# Reading a helical minibinder against a multi-ubiquitin domain protein

An exposed methionine gives this site its character: a greasy side chain on an edge of the target, with a glutamate right before it in the chain and an alanine and a lysine right after. A binder here has to cover oil and answer charge within a few residues. The target is a bacterial multi-ubiquitin domain-containing protein, and the binder is a small bundle of helices.

Target sequence: MSTQNENAAGGGARGKPPSSKLVEIEVNGNPVEMAKEEASGLEVKQAAIAQGVNIQANFVLQQELPNGSSKIIGDDDPVHLHKHLRFTAIAPDDNS

Starting binder sequence: SEEEYEKFKKMLIKQLETTIKMGEDILSNPMPKEEKLLALKAFIQGLLVVYEKTKDDEEFKKEKEILEKYLKIAEEKIEEIEKEMNQ

The predicted pose of the binder on its target:
Amino acid sequence: MSTQNENAAGGGARGKPPSSKLVEIEVNGNPVEMAKEEASGLEVKQAAIAQGVNIQANFVLQQELPNGSSKIIGDDDPVHLHKHLRFTAIAPDDNS
Amino acid sequence: SEEEYEKFKKMLIKQLETTIKMGEDILSNPMPKEEKLLALKAFIQGLLVVYEKTKDDEEFKKEKEILEKYLKIAEEKIEEIEKEMNQ
Repeated sequence: MSTQNENAAGGGARGKPPSSKLVEIEVNGNPVEMAKEEASGLEVKQAAIAQGVNIQANFVLQQELPNGSSKIIGDDDPVHLHKHLRFTAIAPDDNS
Repeated sequence: SEEEYEKFKKMLIKQLETTIKMGEDILSNPMPKEEKLLALKAFIQGLLVVYEKTKDDEEFKKEKEILEKYLKIAEEKIEEIEKEMNQ
């Protein structure tokens, strides 16, 4: 059964959540939704925290690449978001 | 099912509460202007995720009002900071 959840004509309608243009990525194996296709590394981490991923804003974010390597994403680095992107956030090393 | 919808509502309300707490910390804490701008933009993105999931659902009317209020606050703060940086 396809979902038809656009019942705007009736007052007080209880609807299913509407389809939206959110982009779903993964952070530490957890689904995270983003409201836009361009985001900073900080935006990714804060979205993950708000959605229940057990990380902190000062963790080091890495994007996992298809070739098996990883790319470090700084807080102000732009990221172009697609479905299926996988990120890992790990605690920073205190030993500078 | 109705049980699944009730779990969805609780999850979204919790997500909104977490996002607001993070936003209030950003608004109240001193930090460098560039860092604060980045954090405020992240706050707005978190609000928009919840807004997109709730905007057409009457059961989230109170949450929508809260979202619109905080979106305005964050946008006005970003405007203030950007004006100060462009002097």

That methionine is the target's M34, between E33 and A35. Nearby, the target's helix offers L42, E43, Q46, I49 and A50, and a loop adds the acidic pair D75 and D76.

In the starting model, the binder's first helix sets Q15, T18 and M22 against the target's helix. Its second helix does more: L38 meets the target's L42, D75 and D76; A42 meets E43 and Q46; Q45 and V49 cover the stretch around M34; E52 and K53 reach L22, and K53 also forms a salt bridge with E33.

Every structure here is predicted, and each verdict on binding is computed from the modelled interface, not measured. Each round tests its replacements on the incumbent, the best design so far, which gives way only to a variant predicted to bind better.

## L38Q

If we swap in the L38Q variant, does the binder hold onto the target any differently? Yes, it is predicted to lose hold, so the incumbent stays. The binder's L38, on the second helix, rests against the target's L42, D75 and D76. Glutamine is similar in length but polar, and probably a poorer partner for L42. The variant's placement is too uncertain to read new contacts.

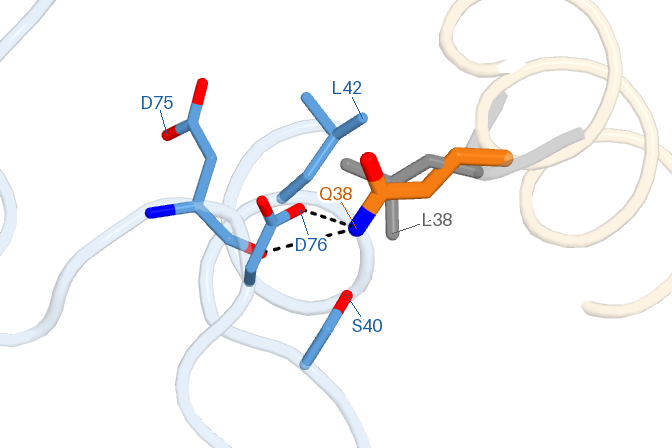
Close-up of L38Q, with the old side chain gray, the new one orange and the target's S40, L42, D75 and D76 blue. In every panel, a dashed line is a polar contact in that particular model; the discussion ignores those that don't recur across predictions.

## L38N

Will the target be bound less tightly after L38N? Yes, less tightly, the model predicts, and the incumbent remains. The leucine being replaced is the same one beside the target's L42 and acidic pair. Asparagine is both shorter and polar, so it likely gives up greasy contact too. Again, the new pose can't be trusted in detail.

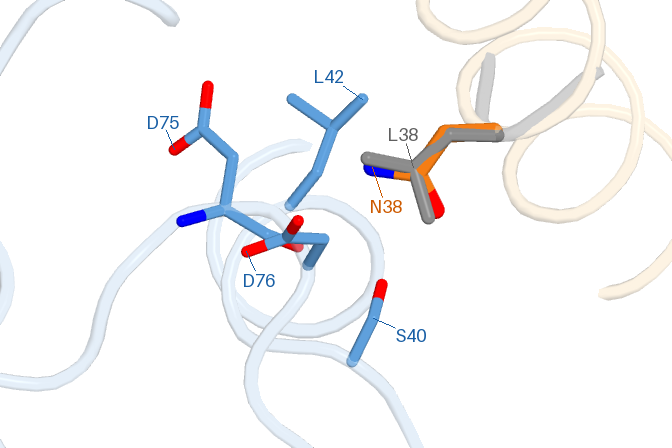
Close-up of L38N laid onto the earlier design's pose, with the target's S40, L42, D75 and D76.

## A42T

Which direction does predicted binding move with A42T? Downward, and by a lot; the replacement is dropped. The binder's A42 sits mid-helix against the target's E43 and Q46. Threonine is bulkier, and a likely reading is that this close contact has little room to spare. No reliable pose emerges to confirm it.

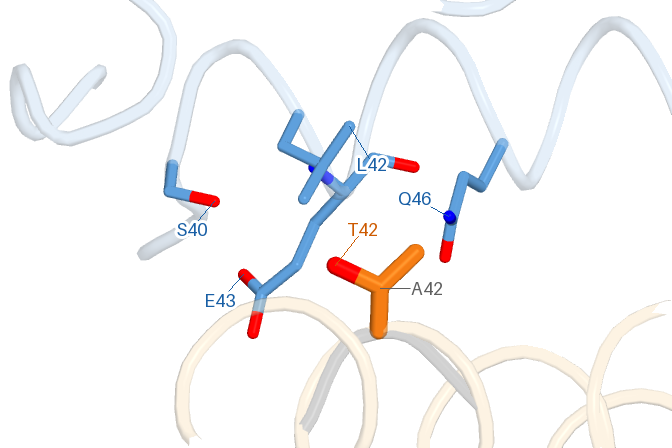
Close-up of A42T laid onto the earlier design's pose, with the target's S40, L42, E43 and Q46.

## V49E

Tell me whether the V49E variant gains or loses affinity for the target. It loses a great deal of predicted affinity, and the incumbent is kept. The binder's V49 covers the target's E33, M34 and A35. Glutamate puts a negative charge where a greasy side chain met M34, and close to the like-charged E33, which plausibly explains the fall. Where the altered side chain ends up is unclear.

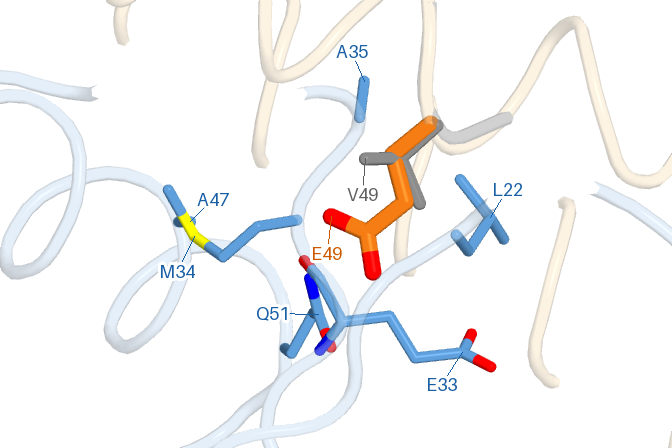
Close-up of V49E laid onto the earlier design's pose, with the target's L22, E33, M34, A35, A47 and Q51.

## K53N

Could you give a verdict on K53N: a help, a hindrance, or neither for binding the target? A hindrance, and a large one by prediction, so it goes no further. The binder's K53 lies along the target's L22 and pairs its positive charge with E33. Asparagine is neutral and shorter, so it can't keep that salt bridge, the probable source of the loss. The variant's own contacts can't be read with confidence.

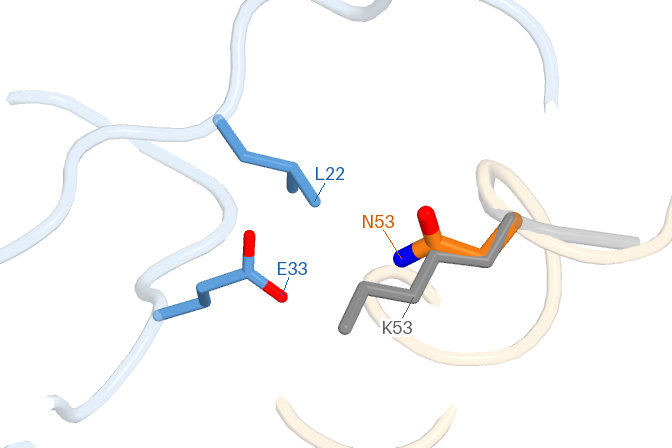
Close-up of K53N laid onto the earlier design's pose, with the target's L22 and E33.

## E58R

If E58R goes in, does the binder hold onto the target any differently? Yes, its predicted hold weakens, and the incumbent stands. The binder's E58 is in a loop and has no lasting contact with the target. Arginine reverses the charge, but its placement is uncertain, and the contacts don't explain the result.

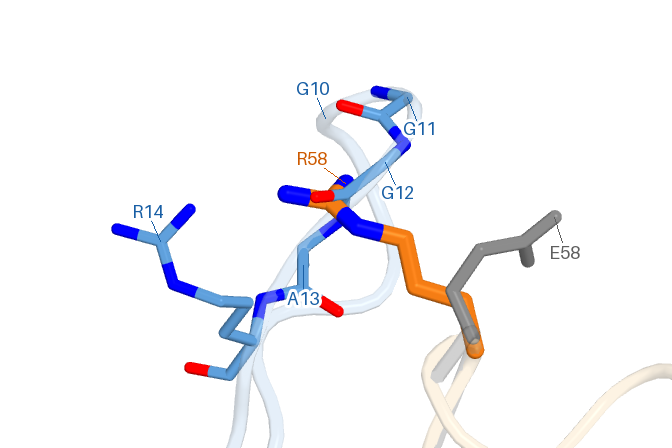
Close-up of E58R laid onto the earlier design's pose, with the target's G10, G11, G12, A13 and R14.

## E79K

Will the target be bound less tightly after E79K? No: far more tightly, according to the prediction, and this variant becomes the incumbent. The binder's residue 79 is on the third helix and touches nothing on the target before or after, so contacts offer no explanation. One possibility is charge at a distance: the site is rich in acidic residues, and the replacement turns a negative charge positive.

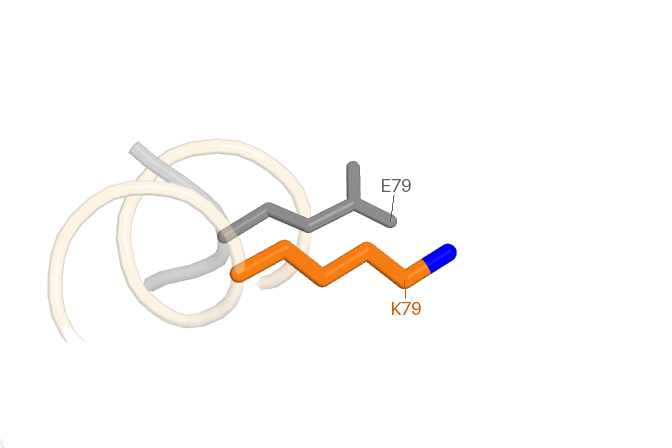
Close-up of E79K, where no target residue is close enough to be drawn.

## T19N

Which direction does predicted binding move with T19N? Upward, plainly, and the replacement is carried forward alongside E79K. The binder's residue 19, on the first helix, only grazes the target's A50, as threonine and as asparagine alike. The modelled pose shifts, but nothing in this contact accounts for the gain.

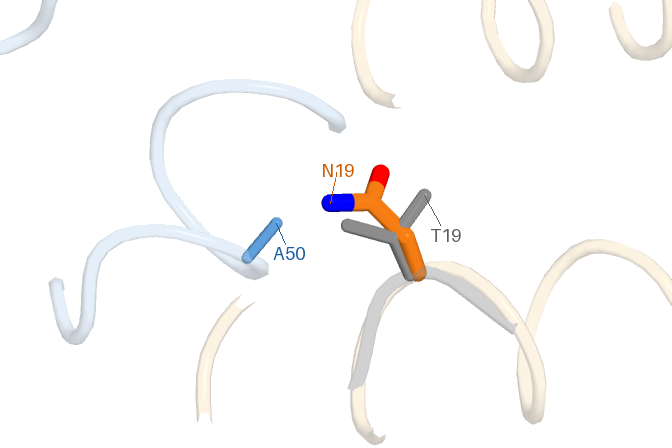
Close-up of T19N, the old binder laid onto the new pose, with the target's A50.

## T18I with L38Q and K41R

Tell me whether the variant carrying T18I, L38Q and K41R gains or loses affinity for the target. It loses predicted affinity, and all three replacements are set aside. The binder's residue 18 still meets the target's I49 and A50, and residue 41 still lightly touches E43. At position 38, glutamine keeps the neighbors leucine had, L42, D75 and D76, and its side chain adds a hydrogen bond to the backbone of D75. That extra bond doesn't rescue the variant; perhaps it fails to repay the lost greasy surface. The blame can't be assigned within this trio.

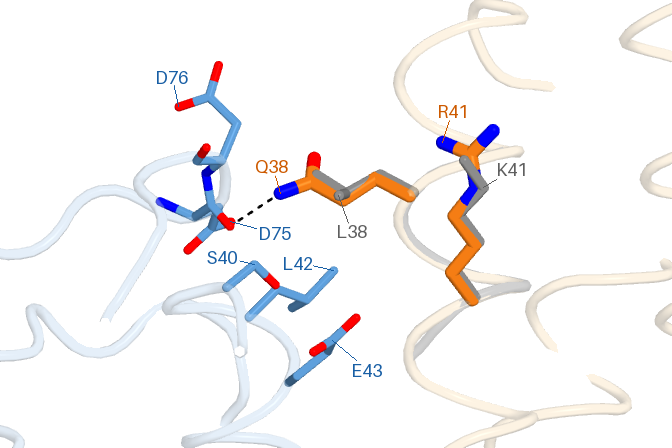
Close-up of L38Q and K41R, the old binder laid onto the new pose, with the target's S40, L42, E43, D75 and D76.

## A42Y with E52V and K55T

What is the verdict on A42Y, E52V and K55T together: a help, a hindrance, or neither for binding the target? A hindrance, again a large one in the prediction, so the incumbent survives. In it, the binder's A42 meets the target's L42, E43 and Q46, E52 lies against L22, and K55 has no steady partner. Tyrosine is much larger than alanine and may crowd the target's helix, but the three changes aren't separated and the new pose is unreliable.

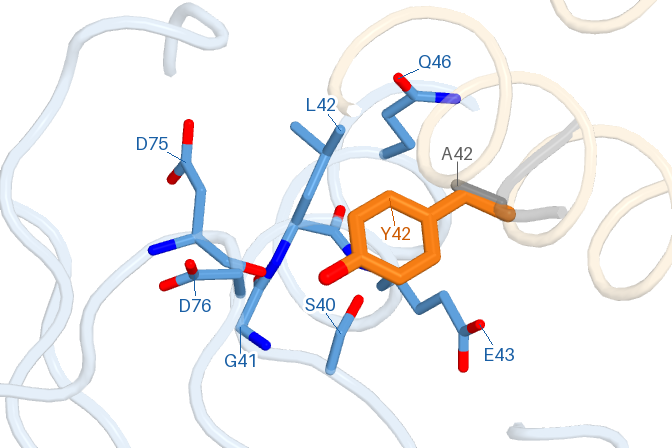
Close-up of A42Y laid onto the earlier design's pose, with the target's S40, G41, L42, E43, Q46, D75 and D76.

## Q45R

Does the binder hold onto the target any differently once Q45R is in? Yes, it loses its predicted hold by a wide margin, and the replacement is discarded. The binder's Q45 lies between the target's K36 and E43. Arginine could suit E43, but it also brings positive charge toward K36, a possible reason for the drop. The model gives no dependable view of the arginine.

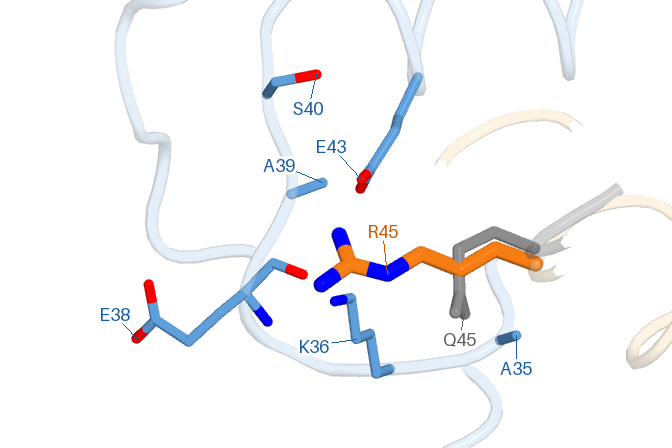
Close-up of Q45R laid onto the earlier design's pose, with the target's A35, K36, E38, A39, S40 and E43.

## K41R

Will the target be bound less tightly after K41R? No, about equally tightly by prediction, so the incumbent keeps its lysine. The binder's residue 41 brushes the target's E43 either way. Both side chains are long and positively charged, which fits the lack of change.

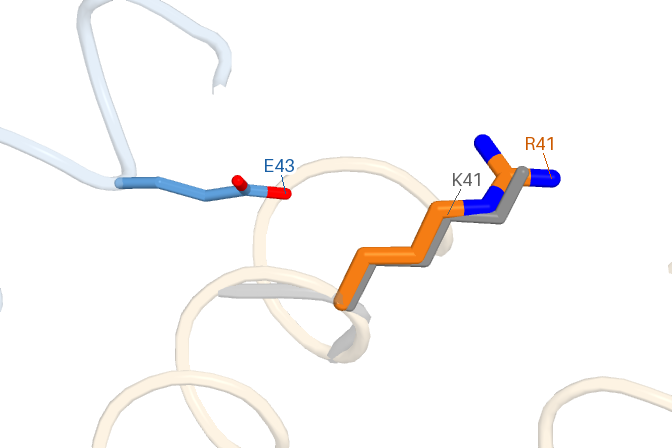
Close-up of K41R, the old binder laid onto the new pose, with the target's E43.

## K55H

Which direction does predicted binding move with K55H? Downward, and the replacement isn't kept. The binder's K55 has no steady target contact; histidine finds one, against the target's K16. Meanwhile the binder's A42 loses its contact with Q46. A new contact evidently doesn't guarantee a better interface, and this exchange may be a poor one.

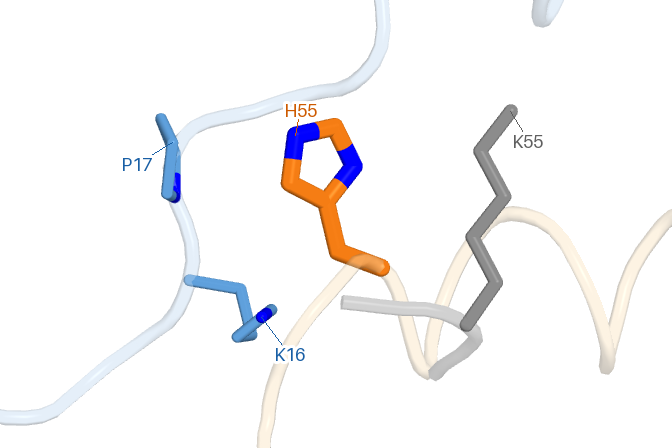
Close-up of K55H, the old binder laid onto the new pose, with the target's K16 and P17.

## T18I with M22F and T54V

Tell me whether the variant with T18I, M22F and T54V gains or loses affinity for the target. It gains predicted affinity, and all three replacements enter the incumbent. Yet the contact list shrinks as the pose shifts. On the binder's first helix, residue 18 keeps the target's A50 but not I49, and residue 22 keeps Q46 but not I49 or A50. On the second, A42 loses Q46 and Q45 loses K36, while residue 54 touches nothing before or after. The contacts don't explain the gain, and no single replacement can claim it.

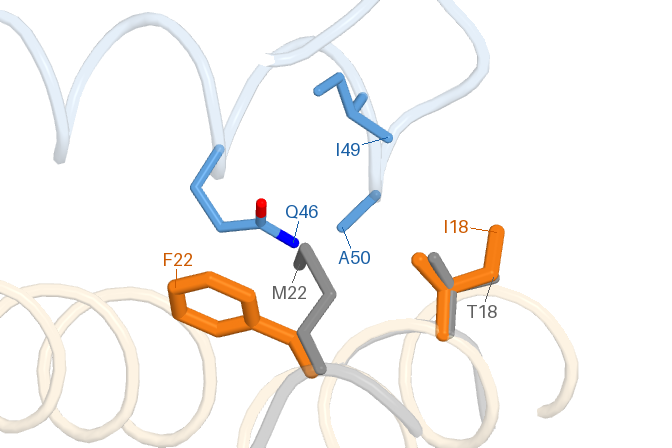
Close-up of T18I and M22F, the old binder laid onto the new pose, with the target's Q46, I49 and A50.

## N19Q with A39V and V49M

And the verdict on N19Q, A39V and V49M: a help, a hindrance, or neither for binding the target? A hindrance, with a large predicted loss, and the incumbent is unchanged. Its N19 grazes the target's A50, its A39 grazes L42, and its V49 covers L22, E33, M34 and A35. Methionine is still greasy but longer than valine, so fit could matter here. With three changes at once and no trustworthy pose, that remains a guess.

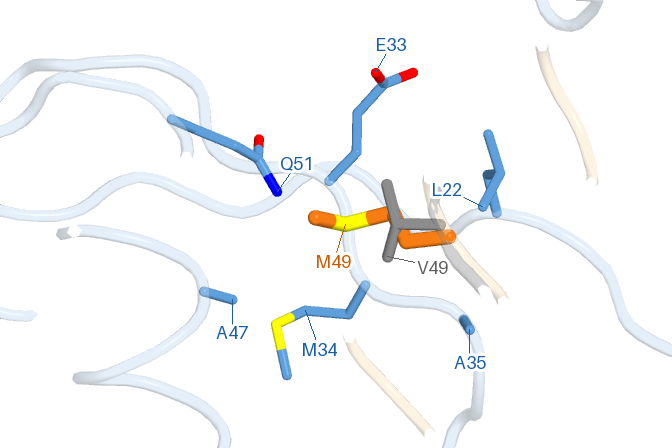
Close-up of V49M laid onto the earlier design's pose, with the target's L22, E33, M34, A35, A47 and Q51.

## A42F

If A42F is swapped in, does the binder hold onto the target any differently? Yes, its predicted hold drops sharply, and the incumbent stays. The binder's A42 now meets the target's L42 and E43. Phenylalanine is greasy, which might seem to suit L42, but it is far bulkier than alanine, and crowding is the likelier story. Its pose is too uncertain to show this directly.

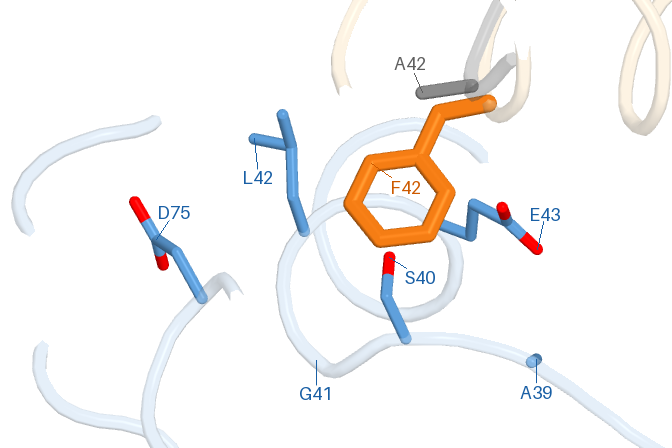
Close-up of A42F laid onto the earlier design's pose, with the target's A39, S40, G41, L42, E43 and D75.

## The design that stands at the end

The best design carries T18I, T19N, M22F, T54V and E79K, and is predicted to bind far better than the starting one.

Final binder sequence: SEEEYEKFKKMLIKQLEINIKFGEDILSNPMPKEEKLLALKAFIQGLLVVYEKVKDDEEFKKEKEILEKYLKIAEEKIKEIEKEMNQ

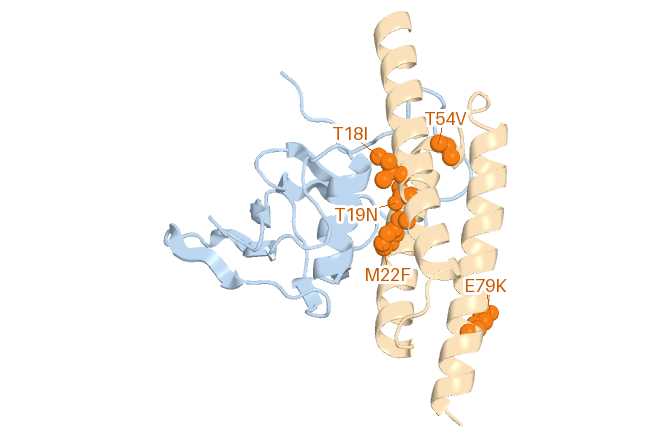
The whole final complex, target pale blue and binder pale orange, with the side chains that differ from the start as orange spheres.

## What this target wants from a binder

Which positions carry the interface? Chiefly the binder's second helix. The predictions favor a greasy leucine at 38 against the target's L42, D75 and D76; both polar amides do worse there. They favor small alanine at 42, where threonine and phenylalanine each cost a lot alone, and tyrosine fails in company.

Around the target's M34, they favor valine at 49. A negative charge there is costly, and methionine is doubtful, having been tried only alongside other changes. Glutamine suits 45 better than arginine; in the final model it contacts M34, A35 and E43, and its backbone hydrogen-bonds to A35 and K36. Lysine at 53 should stay, to answer the target's E33 and cover L22. At 41, lysine and arginine serve about equally.

On the first helix, isoleucine at 18 and phenylalanine at 22 belong to a favored set, though their separate worth is unknown. Asparagine at 19 is favored over threonine without a clear reason.

Away from the contacts, lysine at 79 is strongly favored over glutamate, perhaps because the site is acidic. That isn't a license to add positive charge anywhere: arginine at 58 is predicted to hurt. What to avoid, then, is bulk at 42, polar amides at 38, negative charge at 49, and the loss of the positive charge at 53.